# Side-chain changes in a minibinder against a DUF1931 protein

The target was a bacterial DUF1931 domain-containing protein.

Target sequence: MAVVGFHHLEELFRRGASLDIKKGHAKEVTDIVEQKLYDLLLMGQKAAKYNNRDVIWKYDLPITKGLEETINEFKKLEQEIELKDILERLATYPPLLELEAELEKSLPEIVGGLTLVLARIMKKLDEENRSVTHELIEKAKSVMDLTL

Starting binder: SEEARRKAERDLRERLTRLEKAFLEDLRRYREEKEREGGEGAEEKYREAVAELLERSIKKAERYAKVAYKNGAEGAEEAAKFFIEKLKEIVAKQ

Here is the predicted structure of the unmutated complex.
């Protein structure tokens, strides 16, 4: 019950960043992605509320050009991340305004894009390394926290 | 813990309240579009949109209740049932 199943996570890391991730590190990575998704939605909520709306629209989310391009690259990998699993995870967080239907349908690709960003940050931090370690994950999280 | 249970109940109520608001706003928007377009085709599109909205909203309420139950809100399923019946009544009055 994670926003990204391990087999998708492994494939994304391998194909998107030439990294090998083991099952023992999956939760650390998916927890980071999950929190970043919530952070994006929370910022979208601020925009919706500022404009007196009761629903968060996709255009409310502060998606950078870089993330948008990475989402497009994710789509080319044709990985089917389960929307159901994402929604179950989001329901464990403090309540948000409801998500507009097209935004909700886009959550798998946003999660996929965030996963690729994290993996590519890891690759950039140590370009010769192919193995994901706890230390690398923590460094990549710190970099990603500066950009969201 | 008792604090965790009360939080789960509070979160569930908040989620269902927000879900109802979003449901009513979508229903109003669909109705306005039907009236703007007019005709039998617009009526059929409206009925299909409302049915889809209702089914989607039911699934959300059930998901929220499942999470709340896991977090200690033992009355979550009953709360969701009452909420779902409320949505169905709203649609029936259309």
């Amino acid at each position: 019950m994670a926003v990204v199943g391990f087999h998708h996570l492994e494939e994304l890391f391998r194909r998107g960043a030439s990294l090998d991730i083991k099952k023992g590190h999956a939760k650390e990575v998916t927890d980071i992605v999950e929190q970043k998704l919530y952070d994006l939605l929370l910022m979208g909520q601020k925009a919706a509320k500022y404009n007196n709306r009761d629903v968060i629209w996709k255009y409310d989310l502060p998606i950078t050009k870089g993330l948008e391009e990475t989402i497009n690259e994710f789509k080319k990998l044709e990985q089917e991340i389960e929307l159901k699993d994402i929604l179950e995870r989001l329901a464990t967080y403090p309540p948000l305004l409801e998500l507009e239907a097209e935004l909700e349908k886009s959550l798998p690709e946003i999660v996929g894009g965030l996963t690729l960003v994290l993996a590519r940050i890891m690759k950039k931090l140590d370009e010769e390394n192919r193995s994901v370690t706890h230390e690398l994950i923590e460094k990549a999280k710190s970099v990603m926290d500066l950009t969201l | 813990s008792e604090e965790a249970r009360r939080k789960a109940e509070r979160d569930l109520r908040e989620r269902l309240t927000r879900l109802e608001k979003a449901f009513l706003e979508d229903l109003r928007r669909y109705r306005e579009e039907k009236e703007r377009e007019g005709g039998e085709g617009a009526e059929e599109k409206y009925r299909e949109a409302v049915a889809e909205l209702l089914e989607r909203s039911i699934k959300k309420a059930e998901r929220y209740a499942k999470v709340a139950y896991k977090n200690g809100a033992e009355g979550a399923e009953e709360a969701a049932k009452f909420f779902i019946e409320k949505l169905k009544e709203i649609v029936a009055k259309q």

All structures and outcomes here were predicted by a model rather than measured, and real binding may differ.

## E14->F

Binder E14, on helix 1, rested against target P95. With phenylalanine in its place, the variant ranked lower than the starting design. The model could not place it reliably on the target, leaving the cause unclear.

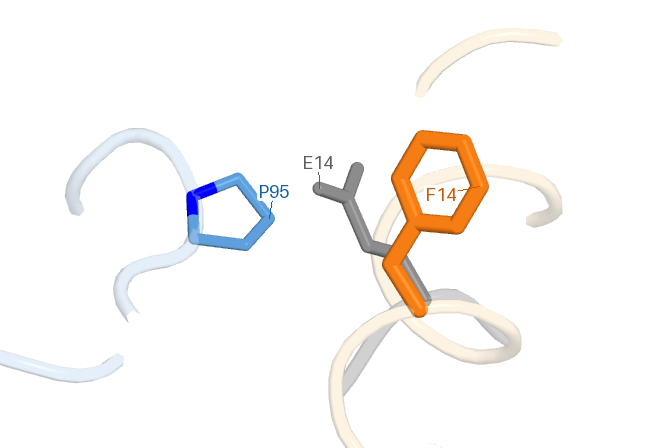
E14->F beside target P95, with the old side chain gray, the new one orange and the target blue. Throughout, dashed lines are the polar contacts of just the one model drawn; the text counts only contacts that most of the models share.

## R15->G

R15, on binder helix 1, hydrogen-bonded to the backbone of target A91 and Y93 and lay against A91 and P95. Changing it to glycine was predicted to weaken binding. No dependable complex emerged, plausibly because glycine has no side chain to make those bonds and also loosens helices.

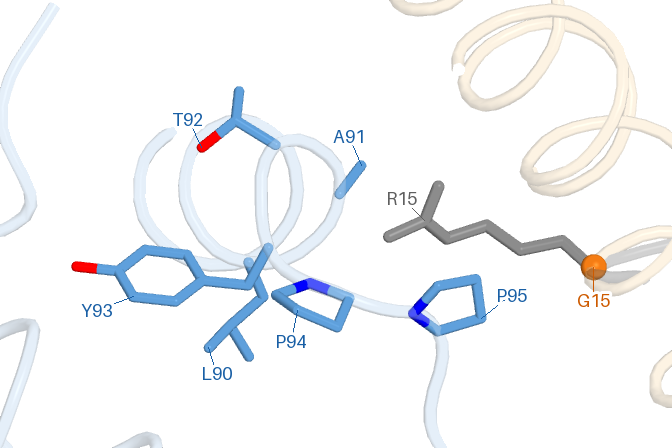
R15->G laid onto the earlier pose, with target L90 through P95.

## L19->H

The binder's L19, a turn further along, leaned on target E98. Computed binding went down with histidine there. The binding arrangement became uncertain; a polar ring may fit this spot less well than an aliphatic side chain.

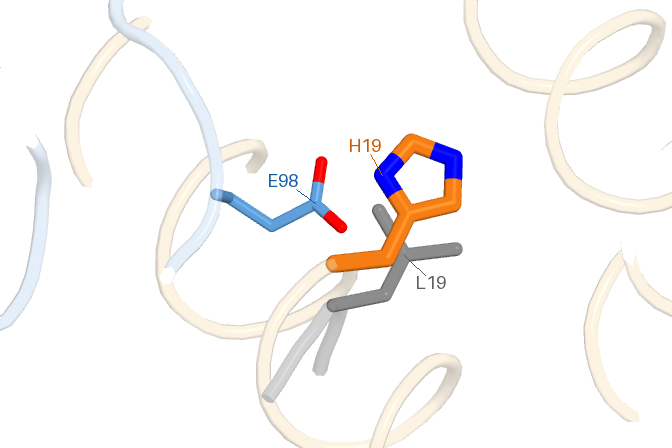
L19->H with target E98.

## N71->K

Lysine replaced N71, a residue on binder helix 2 with no consistent target contact. This variant scored above the starting design and became the current lead. K71 hydrogen-bonded to the backbone of target T92, suggesting that the longer side chain reached a carbonyl that asparagine could not.

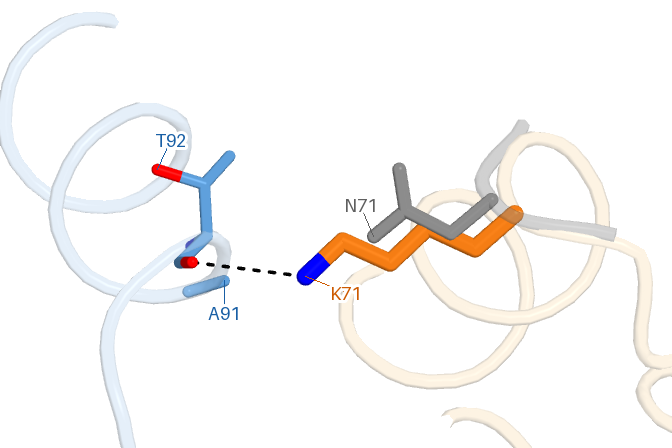
N71->K with target A91 and T92.

## R56->L

Binder R56, on helix 2, only grazed target A101 and E104. The predicted effect of leucine here was strongly negative. The model found no convincing placement, and the sparse original contacts did not explain so large a drop.

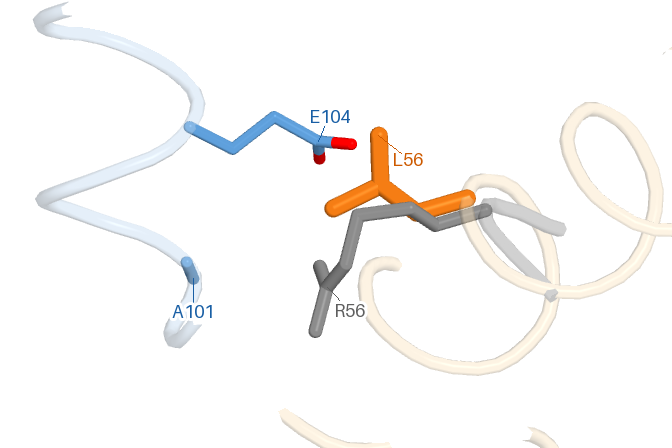
R56->L with target A101 and E104.

## Y64->F

Y64, on binder helix 2, formed a hydrogen bond with target E98. Phenylalanine in its place ranked far below the current lead, with no reliable bound structure. Since only the hydroxyl was removed, its bond to the carboxylate was probably an anchor of the interface.

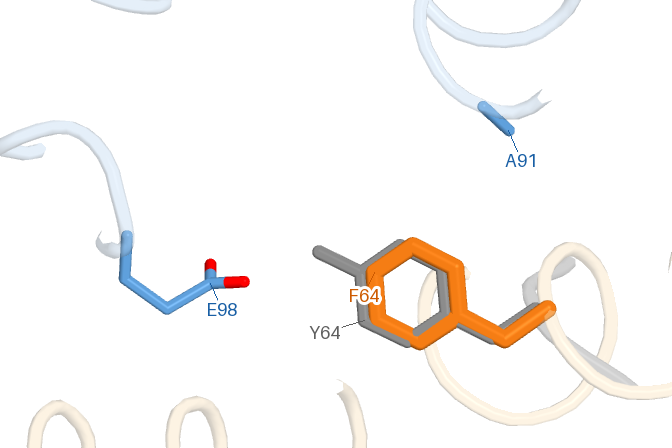
Y64->F with target A91 and E98.

## A22->M

Methionine replaced binder A22, which sat against target E98 from helix 1. Computed binding fell sharply. The complex could no longer be modelled with confidence, perhaps because a space suited to a methyl group could not hold a long side chain.

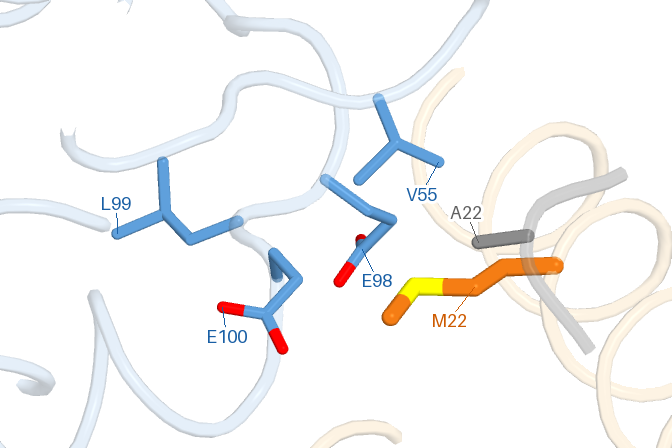
A22->M with target V55, E98, L99 and E100.

## R18->W

On binder helix 1, R18 hydrogen-bonded to the backbone of target P95 and touched L96 and L97, while lying near the target's positively charged K49. Tryptophan here left predicted binding about the same and was not kept.

W18 lay against target D54 and L97, and binder V67 lost contact with target T92. Relief of charge repulsion may have been offset by the lost backbone bond.

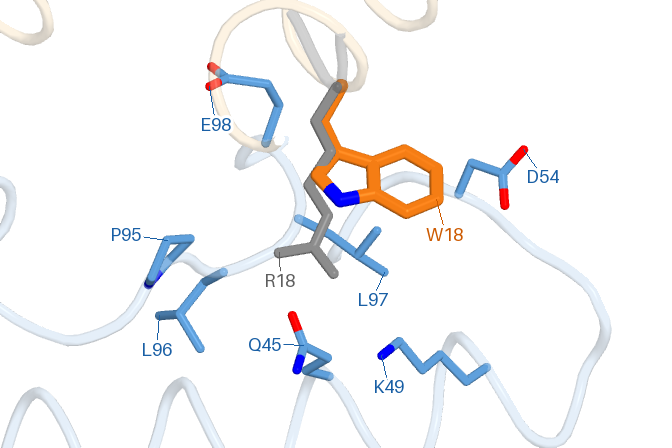
R18->W with target K49, D54 and P95 through E98.

## R18->N

The same arginine, between target K49 and the P95 to L97 stretch, was next changed to asparagine. The variant ranked far higher and became the current lead, carrying N71->K + R18->N.

N18 hydrogen-bonded to the backbone of target L96 and touched L97. Binder E25 gained a bond to the backbone of target D54 and contact with V55, and binder R29 met target W57. On helix 2, R63 lost contact with target E88, while V67 and K71 lost their interactions with target T92. Asparagine probably helped by removing the repulsion with K49 while, unlike tryptophan, still bonding to the loop backbone.

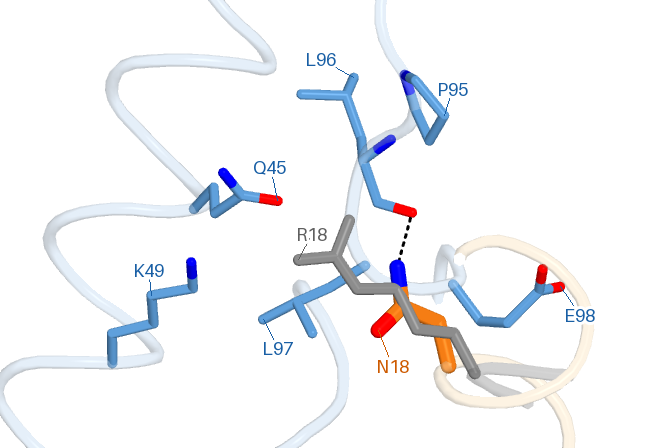
R18->N with target K49 and P95 through E98.

## I90->E

Glutamate replaced I90 on binder helix 3, which made no lasting contact with the target. The predicted effect was neutral, and the current lead stood. E90 did not engage the target either, consistent with a position outside the interface.

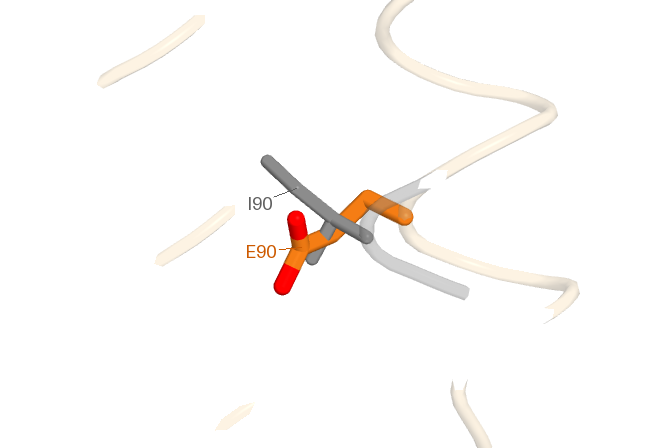
I90->E, with no target residue near enough to draw.

## E14->Q

Binder E14, still against target P95, was changed to glutamine. Computed binding held level, and the change was not retained. Q14 kept the contact, so side-chain shape seemed to matter more than charge, given the earlier drop with phenylalanine.

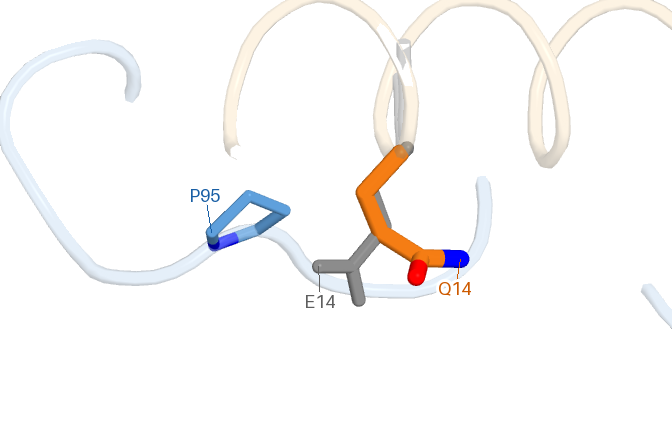
E14->Q with target P95.

## N18->M

Methionine replaced binder N18, which bonded to the backbone of target L96 and touched L97. This was predicted to weaken binding greatly.

M18 lay along target P95, L96 and L97 without a hydrogen bond. Binder K21 and E25 lost contacts at target D54, and E25 also at V55, although binder K71 regained its bond to target T92. Nonpolar packing apparently could not substitute for a short polar side chain paired with the backbone.

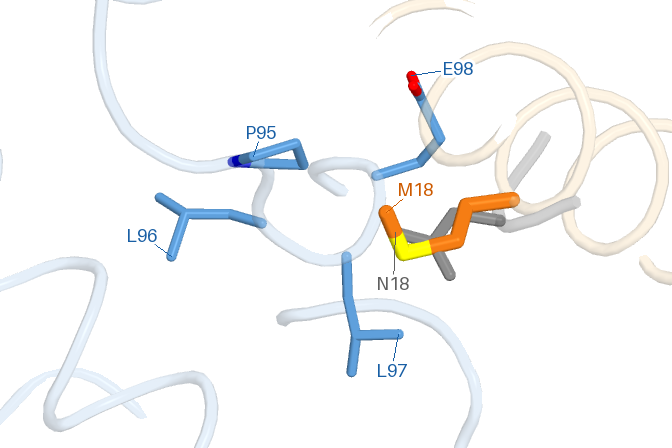
N18->M with target P95 through E98.

## E25->D

E25, on binder helix 1, touched target D54 and V55 and bonded to the D54 backbone, close to that residue's negative charge. Shortening it to aspartate scored about level with the current lead, which stayed. D25 merely brushed V55, while binder K71 bonded to the backbone of target T92. Losses and gains may have balanced.

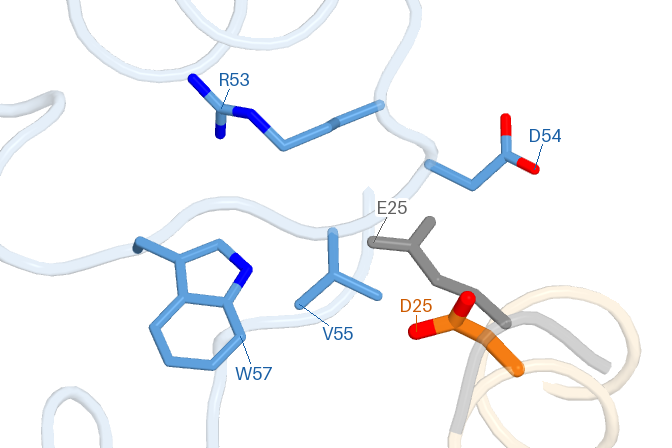
E25->D with target R53, D54, V55 and W57.

## K71->R

In the current lead, binder K71 hydrogen-bonded to the backbone of target A91. Arginine made no appreciable difference to predicted binding and was not carried forward. R71 scarcely reached A91, and binder R29 parted from target W57, suggesting that neither interaction was essential in this design.

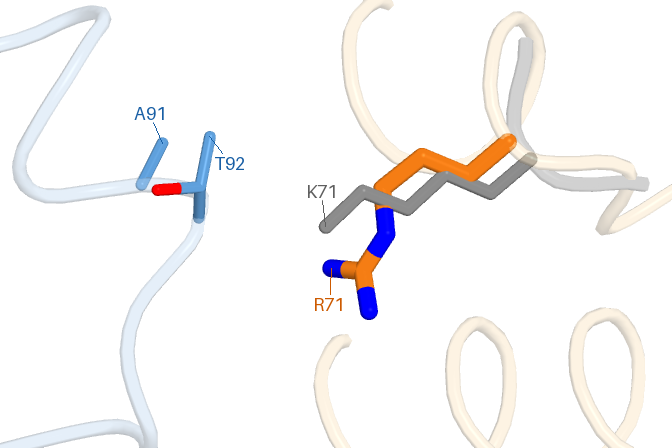
K71->R with target A91 and T92.

## R15->I

Isoleucine replaced binder R15, which bonded to the backbone of target A91 and Y93 and touched P95. Computed binding went down steeply, and no trustworthy placement was found. Like glycine, isoleucine cannot donate side-chain hydrogen bonds, which pointed to those bonds as arginine's likely contribution.

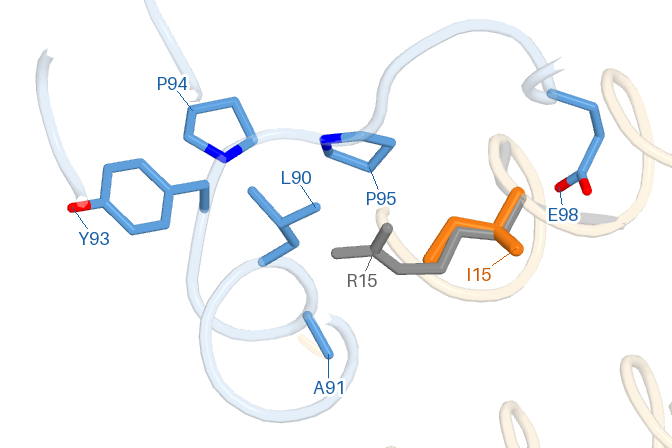
R15->I laid onto the earlier pose, with target A91, Y93, P95 and their neighbors.

## E25->A

Binder E25, with its backbone bond to target D54 and contact with V55, was trimmed to alanine. The variant ranked alongside the current lead without replacing it. A25 had no persistent target contact, and binder R29 lost target W57. As with aspartate, this suggested that E25 added little overall, perhaps because repulsion from D54 cancelled its bond.

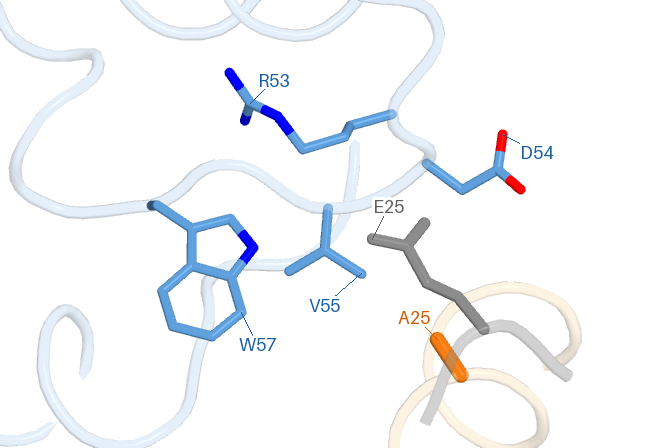
E25->A with target R53, D54, V55 and W57.

## L19->P

Proline replaced binder L19, which lay against target E98. The variant scored far below the current lead, and its position on the target was unresolved. Proline lacks a backbone amide hydrogen, so it probably disturbed helix 1 as well as removing leucine's packing.

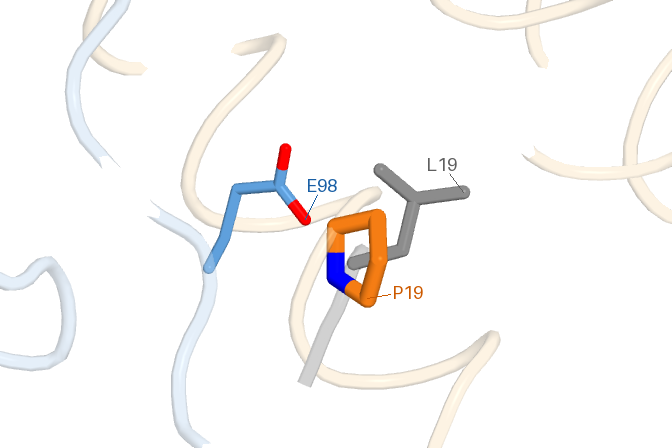
L19->P with target E98.

## R63->I

Binder R63, on helix 2, made only glancing contact with target L87. Changing it to isoleucine was predicted to strengthen binding, giving a new current lead.

I63 settled against target L87 and E88. Binder E52 gained a salt bridge with target K105, and binder K60 packed against target E104, though binder R56 now lay near the like charge of K105. Binder K21 and E25 lost their interactions with target D54. A compact hydrophobic side chain likely suited L87 better and let helix 2 sit closer.

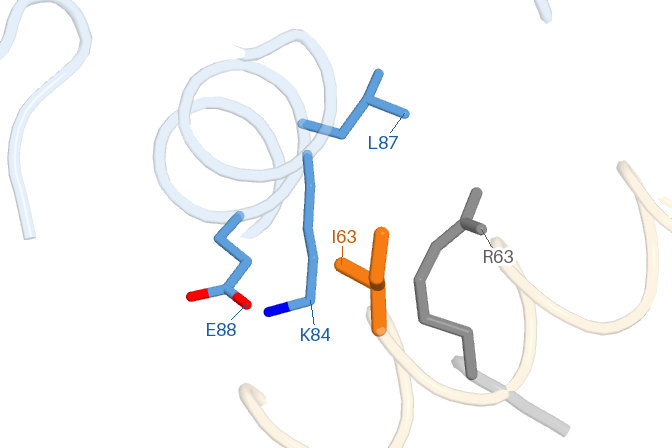
R63->I with target K84, L87 and E88.

## R18->N + R63->I + N71->K

The best design overall carried these three changes. It ranked far above the starting design, and its interface was predicted with confidence.

Final binder: SEEARRKAERDLRERLTNLEKAFLEDLRRYREEKEREGGEGAEEKYREAVAELLERSIKKAEIYAKVAYKKGAEGAEEAAKFFIEKLKEIVAKQ

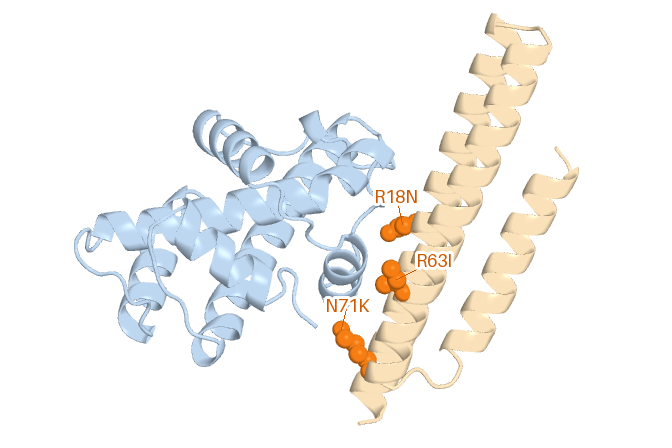
The final complex, with the target pale blue, the binder pale orange and the changed side chains as orange spheres.

## What this target wants from a binder

The predictions favored hydrogen bonds to the target backbone from A91 to L96. The binder supplied them through arginine at 15, asparagine at 18 and lysine at 71, where arginine was also tolerated. At 18, the short, neutral, polar residue did much better than arginine, tryptophan or methionine.

Around target E98, the favored binder offered a tyrosine hydroxyl at 64, leucine at 19 and a small alanine at 22. Binder K60 added salt bridges to target E98 and E104, though it was never varied. Beside target L87, hydrophobic isoleucine was preferred to arginine at 63.

Binder positions 25 and 90 tolerated the changes tried, and 14 accepted glutamine but not phenylalanine. The predictions argued most strongly against removing the hydrogen-bonding groups at 15 or 64, exchanging asparagine for methionine at 18, adding bulk at 22, placing proline at 19, or replacing the binder's R56 with leucine.